The target is a YbaK/EbsC family protein from Weissella confusa.

Target sequence: MIAGYAGTRTKTLLLNNSNKTEYYLVVMSDNVRLDLKKFQSTVQSTRLSMASPERLKIKLGVTPGSVSIFGLLNNVDHDVHVYFDEQIVSTETLVFHPNDNTQTWFIKTGDVMKFVQEMGFEPNVVAL

Starting minibinder sequence: MKMKEFKKKLEKHFTLSKLSKKEMKELADEEVKDVLLIPGANGRYALLISVGGEARIFVARLKKNGEAEKVLQ

A model of the two together, with the target as the first chain:
């Protein structure tokens, strides 16, 4: 086993439109900045902004700094649209820090996608 | 502990999804090395389990009288 080869480090952002009728959970590489205008065009949305701490709590049951796909366990309205950057999906293994960087988990990308589907969400893959 | 033994421990406190049961059965003889419980709404949990040299994600629902922390003992 080549256990020392690191997976792709990820970050997760929640975005909303101005009237807060649409929410977007974006999973991407930790070391790149999200191009909001490009993403808005890709999903054919109006202006998007980062969700407030209040929205994070209501939609995902999380605080700033703890946003992850596991917040989907709390999205009872099923109004969060899930998007993965195709660049991270092309890698075999993704890196998550579910306990605010106190633990590191290396999870196969296919298992992450399956989890999203099992929670009842479509794991959309797009170029970011 | 073997996954089959851990699964029995889990089932005292959680109802496992059909997919999770199937996957745990396939891993029955693999050693469980680490477990993280991530709680959600309505008693649903994600279970991150290091087993068979891989991290796997399982889905479960806490039983009415279940005690999630007891599976970590």
């Amino acid at each position: 086993m080549i256990a020392g080869y690191a997976g792709t480090r990820t970050k997760t952002l929640l975005l909303n439109n101005s009237n807060k009728t649409e929410y977007y959970l974006v999973v991407m590489s930790d070391n790149v900045r999200l191009d909001l205008k490009k993403f808005q065009s890709t999903v054919q949305s109006t202006r998007l902004s980062m969700a407030s701490p209040e929205r994070l709590k209501i939609k995902l049951g999380v605080t700033p700094g703890s946003v992850s796909i596991f917040g989907l366990l709390n999205n009872v309205d099923h109004d969060v649209h899930v998007y993965f950057d195709e660049q991270i999906v092309s890698t075999e293994t993704l890196v998550f820090h579910p306990n605010d960087n106190t633990q590191t988990w290396f999870i196969k990308t296919g298992d992450v996608m399956k989890f999203v589907q099992e929670m009842g969400f479509e794991p959309n893959v797009v170029a970011l | 502990m073997k996954m089959k033994e851990f699964k029995k421990k889990l089932e005292k406190h959680f109802t496992l999804s059909k997919l999770s049961k199937k996957e745990m059965k396939e891993l029955a003889d693999e050693e469980v090395k680490d477990v993280l419980l991530i709680p959600g709404a309505n008693g649903r949990y994600a279970l991150l389990i290091s087993v068979g040299g891989e991290a796997r994600i399982f889905v479960a629902r806490l039983k009415k009288n279940g005690e999630a922390e007891k599976v970590l003992q």

All structures and outcomes here were computed, and none has been tested in the lab.

## Mutant 1: Ile57 to Arg

Swapping the binder's Ile57, on strand 4, to Arg left predicted binding about the same. Ile had packed against the target's Phe70, Ile107 and Phe115. Arg kept only Phe115 of these but formed a salt bridge with target Asp111, which may have offset the lost hydrophobic contact. The starting design remained the parent sequence.

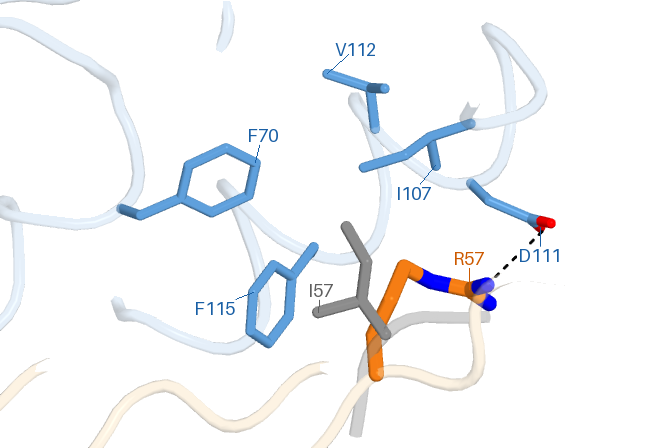
Ile57 to Arg, with the old side chain in gray, the new one in orange, and target residues including Phe70, Asp111 and Phe115 in blue. The close-ups each come from a single predicted structure, whose polar contacts are dashed; a bond that most other predictions lack is treated as absent in the text.

## Mutant 2: Leu19 to Thr, Ala68 to Pro

Leu19 to Thr in helix 2, together with Ala68 to Pro in helix 3, was predicted to improve binding. Binder position 19 only grazed the target's Glu118 with either side chain, and position 68 had no lasting contact, so the contacts did not explain the gain. Both swaps entered the parent sequence.

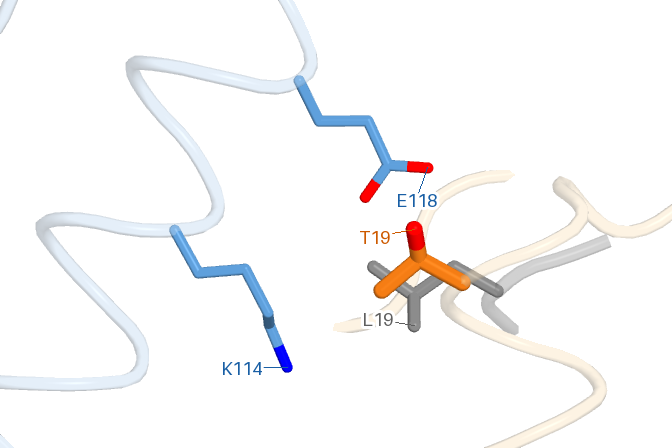
Leu19 to Thr beside target Lys114 and Glu118.

## Mutant 3: Leu36 to Gln, Val59 to Ala

Predicted binding weakened with Leu36 to Gln on strand 2 and Val59 to Ala on strand 4. Gln retained Leu's contacts with the target's Pro98 and Trp105 and added a hydrogen bond to the latter. Val had reached target Phe115, Glu118 and Met119, but the shorter Ala reached only Phe115. That loss was a plausible cause, though neither swap was tested alone. Both were dropped.

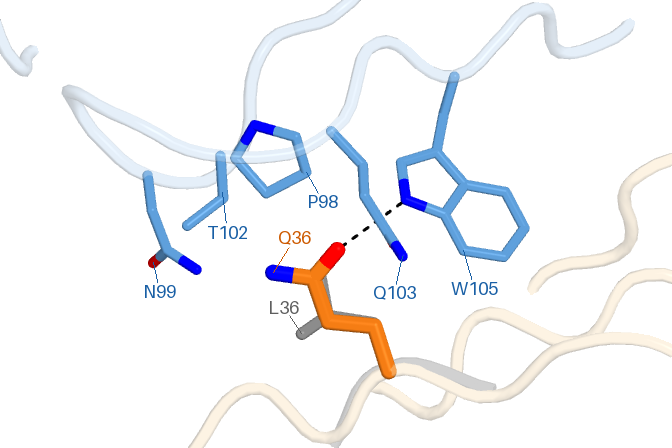
Leu36 to Gln near target Pro98, Gln103 and Trp105.

## Mutant 4: Glu5 to Asp

Glu5 to Asp, in helix 1, made no real difference to predicted binding. The swap preserved the charge, and neither side chain stayed in contact with the target. The parent sequence was unchanged.

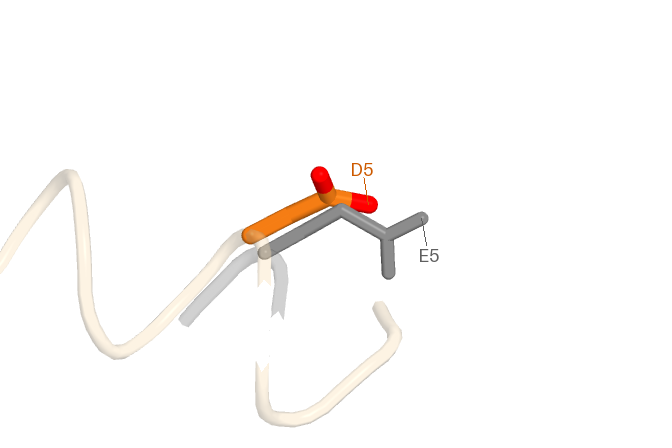
Glu5 to Asp, with no target residue near enough to draw.

## Mutant 5: Arg56 to Ile, Ile57 to Tyr

Two swaps on strand 4, Arg56 to Ile and Ile57 to Tyr, were predicted to impair binding. Removing Arg cost the salt bridge to the target's Asp111. In this parent sequence, Ile57 had nestled among target Phe70, Ile107, Asp111, Val112 and Phe115. Tyr gained a hydrogen bond to target Glu118 but left Phe70, Ile107 and Val112. Either loss could have mattered, and the pair was discarded.

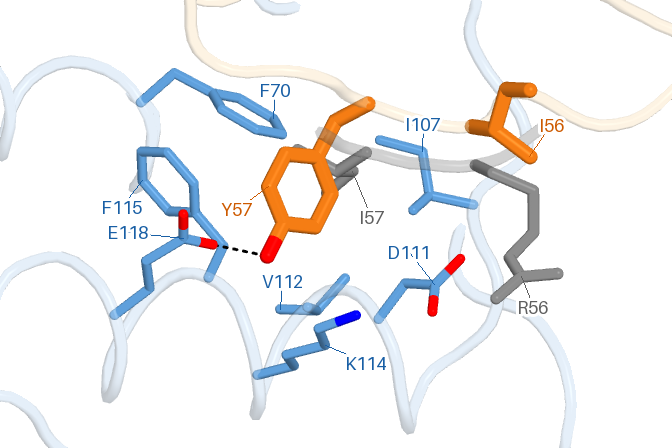
Arg56 to Ile and Ile57 to Tyr near target Phe70, Asp111, Phe115 and Glu118.

## Mutant 6: Gly40 to Tyr, Ile57 to His

With Gly40 to Tyr on strand 2 and Ile57 to His on strand 4, predicted binding fell sharply. The mutant could not be placed reliably on the target, so its contacts were unknown. Gly had lain at the edge of the target's Leu73 and Asn74, where a ring may not have fitted, while polar His may have suited Ile's hydrophobic pocket poorly. Neither was kept.

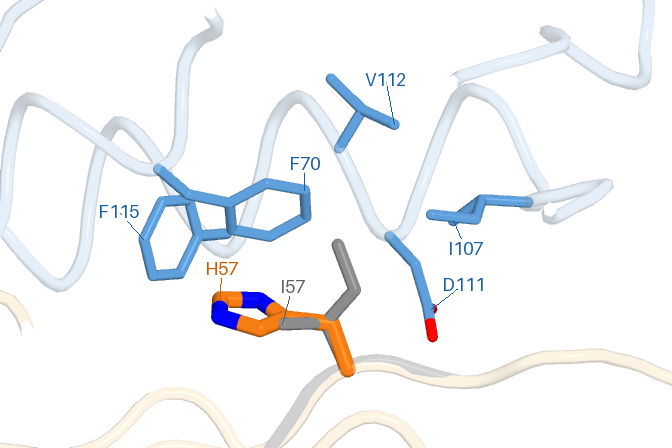
Ile57 to His, laid onto the parent sequence's pose, near target Phe70, Ile107 and Phe115.

## Mutant 7: Glu23 to Thr, Ala55 to Leu

Glu23 to Thr in helix 2 and Ala55 to Leu on strand 4 improved predicted binding. Thr gave up Glu's salt bridge to the target's Lys114, so that pairing appeared dispensable. Ala had touched target Trp105 and Ile107, whereas Leu packed on Trp105 alone, and binder Ile38 now met that ring too. Better coverage of Trp105 may have helped, but neither swap could be credited separately. This became the parent sequence.

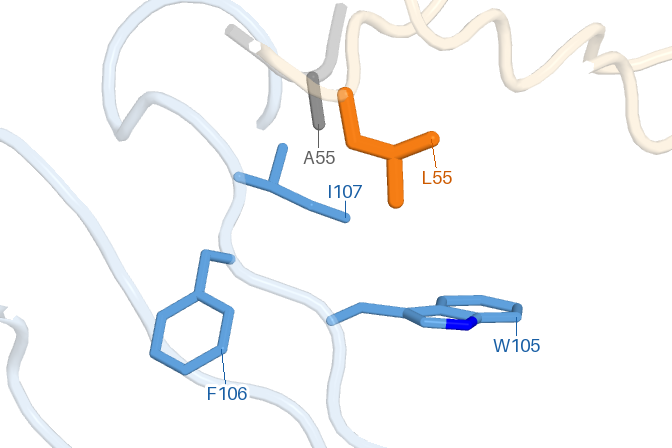
Ala55 to Leu beside target Trp105, Phe106 and Ile107.

## Mutant 8: Ile57 to Phe

On its own, Ile57 to Phe was predicted to impair binding severely. The ring still touched the target's Phe70, Asp111 and Phe115, but Ile's contacts with Ile107 and Val112 disappeared, as did the backbone hydrogen bond to Asp111. Since both side chains are hydrophobic, the pocket probably selected for shape as well. Ile stayed.

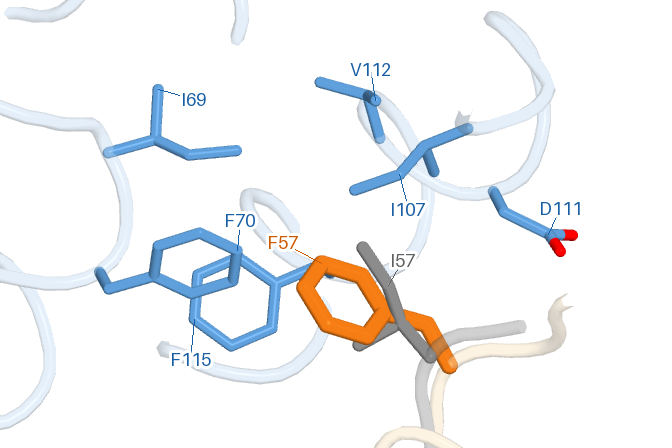
Ile57 to Phe among target Phe70, Ile107, Val112 and Phe115.

## Mutant 9: Thr19 to Tyr, Ile57 to Asn

A large drop in predicted binding followed Thr19 to Tyr plus Ile57 to Asn. On helix 2, Tyr kept Thr's contact with the target's Glu118 and added a backbone hydrogen bond to it, along with packing on Lys114. On strand 4, Asn lost target Ile107 and Val112, as Phe had. A polar amide in that pocket was the likelier culprit, and the mutant was set aside.

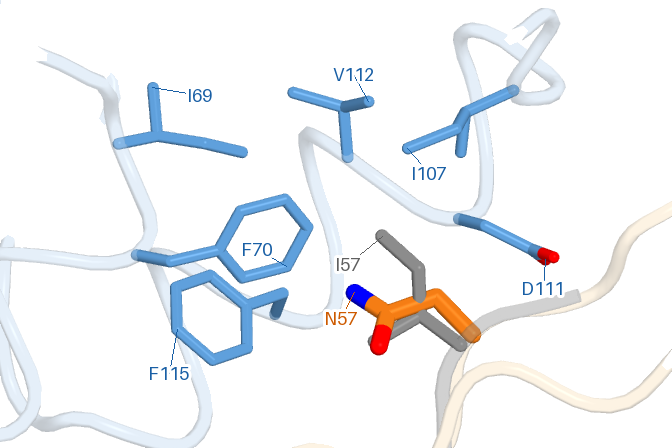
Ile57 to Asn near target Phe70, Ile107, Asp111 and Val112.

## Mutant 10: Tyr45 to Phe, Leu48 to Ile

Tyr45 to Phe and Leu48 to Ile, both on strand 3, had little effect on predicted binding. Either ring at binder position 45 merely brushed the target's Leu73. Ile, the same size as Leu, preserved the packing against target Phe70 and Trp105. The parent sequence stood.

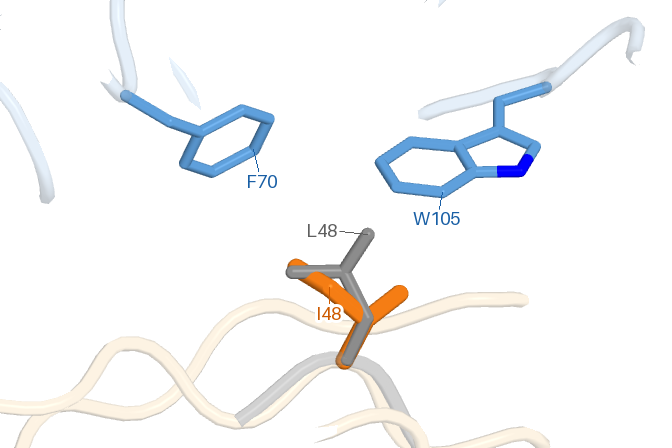
Leu48 to Ile against target Phe70 and Trp105.

## Mutant 11: Thr19 to Lys, Leu55 to Pro

Thr19 to Lys in helix 2, combined with Leu55 to Pro on strand 4, impaired predicted binding. The new residues kept their respective target partners, Glu118 and Trp105, but binder Arg56 lost its salt bridge to target Asp111. Proline has no backbone NH and fits strands poorly, so it may have displaced its neighbor. Neither swap went forward.

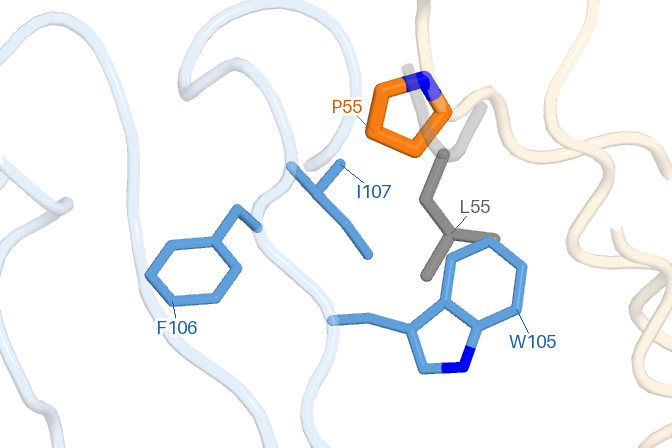
Leu55 to Pro beside target Trp105, Phe106 and Ile107.

## Mutant 12: Leu55 to Gln, Ile57 to Ala

Binding was predicted to suffer when Leu55 went to Gln and Ile57 to Ala on strand 4. Gln stayed on the target's Trp105 and added a hydrogen bond to the backbone of Phe106. Ala kept the backbone hydrogen bond to target Asp111 but none of Ile's packing. The emptied pocket probably outweighed the new bond, and the pair was dropped.

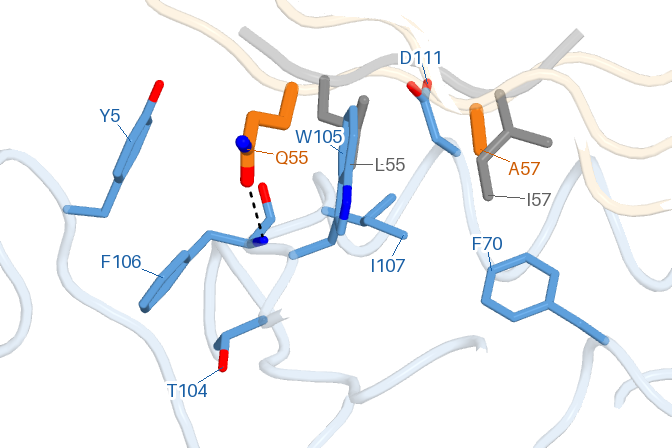
Leu55 to Gln and Ile57 to Ala near target Phe70, Trp105, Phe106 and Asp111.

## Mutant 13: Ala46 to Lys, Val59 to Ile

Ala46 to Lys on strand 3 and Val59 to Ile on strand 4 greatly impaired predicted binding, and no trustworthy bound structure emerged. Ala had sat against the target's Phe70 and Phe115, an unfavorable place for a long, charged side chain. Lys was thus the more obvious suspect, although the larger Ile might have crowded target Phe115, Glu118 and Met119. Both were discarded.

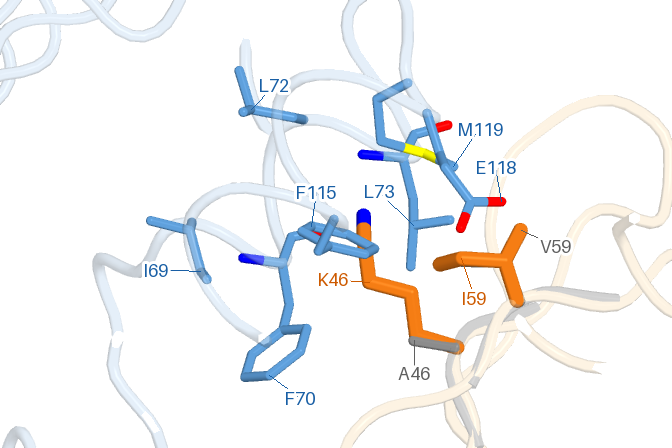
Ala46 to Lys and Val59 to Ile, laid onto the parent sequence's pose, near target Phe70, Phe115 and Met119.

## Mutant 14: Leu48 to Trp

The single swap Leu48 to Trp, on strand 3, was predicted to impair binding badly. Trp kept the target's Phe70 and Trp105 and also reached Ile107. However, binder Ile57 lost target Val112, and binder Val59 lost target Phe115. The bulky ring may have propped the interface open, making the extra contact costly. Leu was retained.

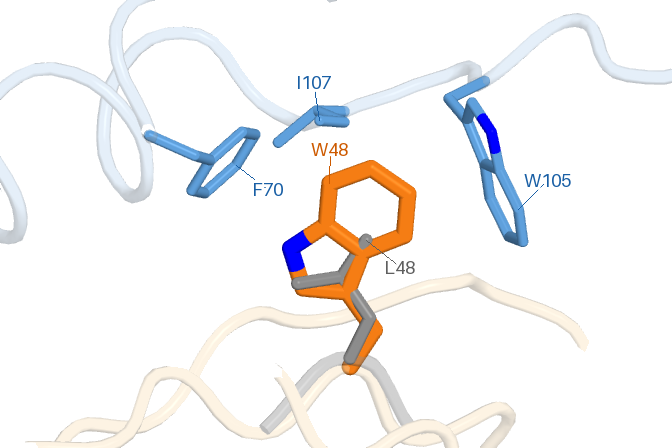
Leu48 to Trp among target Phe70, Trp105 and Ile107.

## Mutant 15: Thr19 to Leu

Returning Thr19 to Leu left predicted binding essentially level. Leu touched the target's Lys114 as well as Glu118, without evident benefit. This helix 2 position seemed tolerant, at least in this background, and Thr remained in the parent sequence.

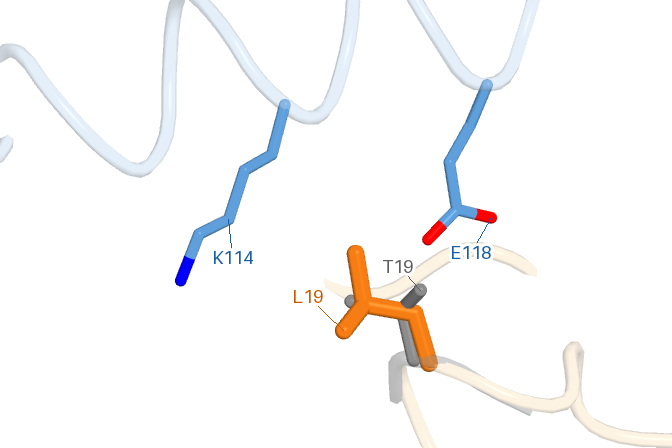
Thr19 to Leu beside target Lys114 and Glu118.

## Mutant 16: Glu54 to Ile

Glu54 to Ile, on strand 4, was predicted to improve binding. A salt bridge to the target's Lys108 gave way to packing against that lysine, and binder Leu55 gained backbone hydrogen bonds with the backbones of target Phe106 and Lys108. Beta-branched Ile favors strands, so it may have helped the binder's strand pair with the target's. The swap joined the parent sequence.

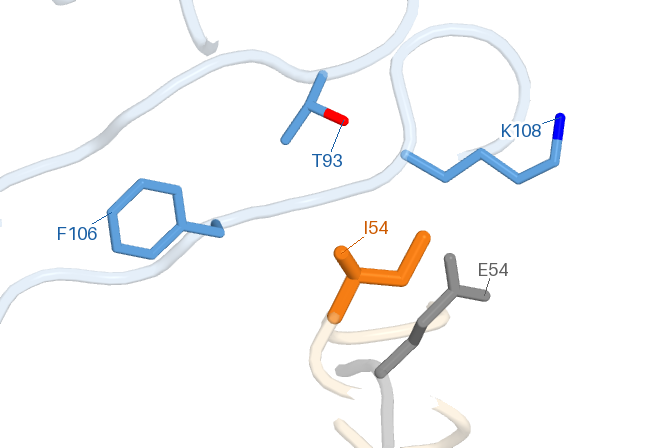
Glu54 to Ile near target Thr93, Phe106 and Lys108.

## Mutant 17: Ala46 to Ile, Leu48 to Phe

Predicted binding was much poorer after Ala46 to Ile and Leu48 to Phe on strand 3. Both positions kept their target partners, and Ile added Leu73, but binder Ile38 lost target Phe70, Leu73 and Trp105. The combined bulk probably lifted neighboring strand 2 away. Neither swap was adopted.

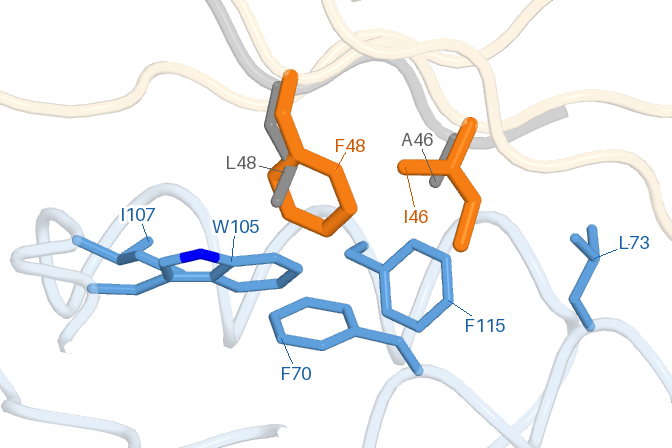
Ala46 to Ile and Leu48 to Phe near target Phe70, Leu73, Trp105 and Phe115.

## The final design and the target's preferences

Mutant 16 was the best overall, with a confidently modelled interface and far better predicted binding than the start. It carried Leu19 to Thr, Glu23 to Thr, Glu54 to Ile, Ala55 to Leu and Ala68 to Pro.

Final sequence: MKMKEFKKKLEKHFTLSKTSKKTMKELADEEVKDVLLIPGANGRYALLISVGGILRIFVARLKKNGEPEKVLQ

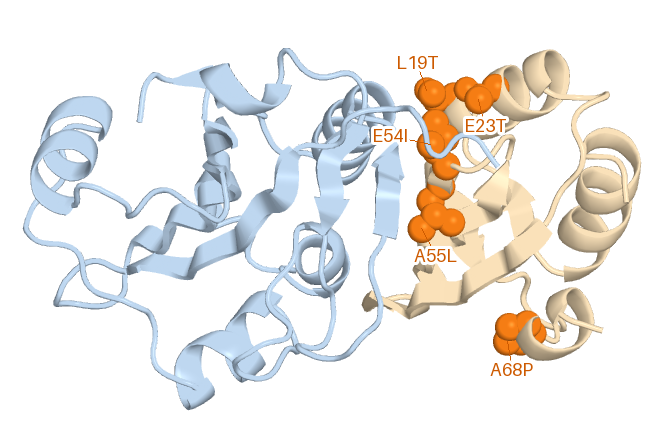
The final complex, with the target in pale blue, the binder in pale orange and the side chains that differ from the start as orange spheres.

The predictions favored modestly sized aliphatic side chains over the target's Phe70, Trp105 and Phe115. On the binder, that meant Ile57 in the pocket, Leu or Ile at 48, and probably a small Ala46 and Val59, with Leu36 and Ile38 covering target Trp105. Along strand 4, they favored Ile54 and Leu55 for pairing with the target's backbone, and Arg56 facing target Asp111.

The clearest things to avoid were aromatic rings at binder positions 48 and 57. Paired swaps also cautioned against bulk or charge at 46, proline at 55, and small or neutral polar residues at 57, where only Arg broke even, in the starting design. Salt bridges to the target's Lys108 and Lys114 appeared expendable, while predicted binding depended more on a close hydrophobic fit and a well-paired strand.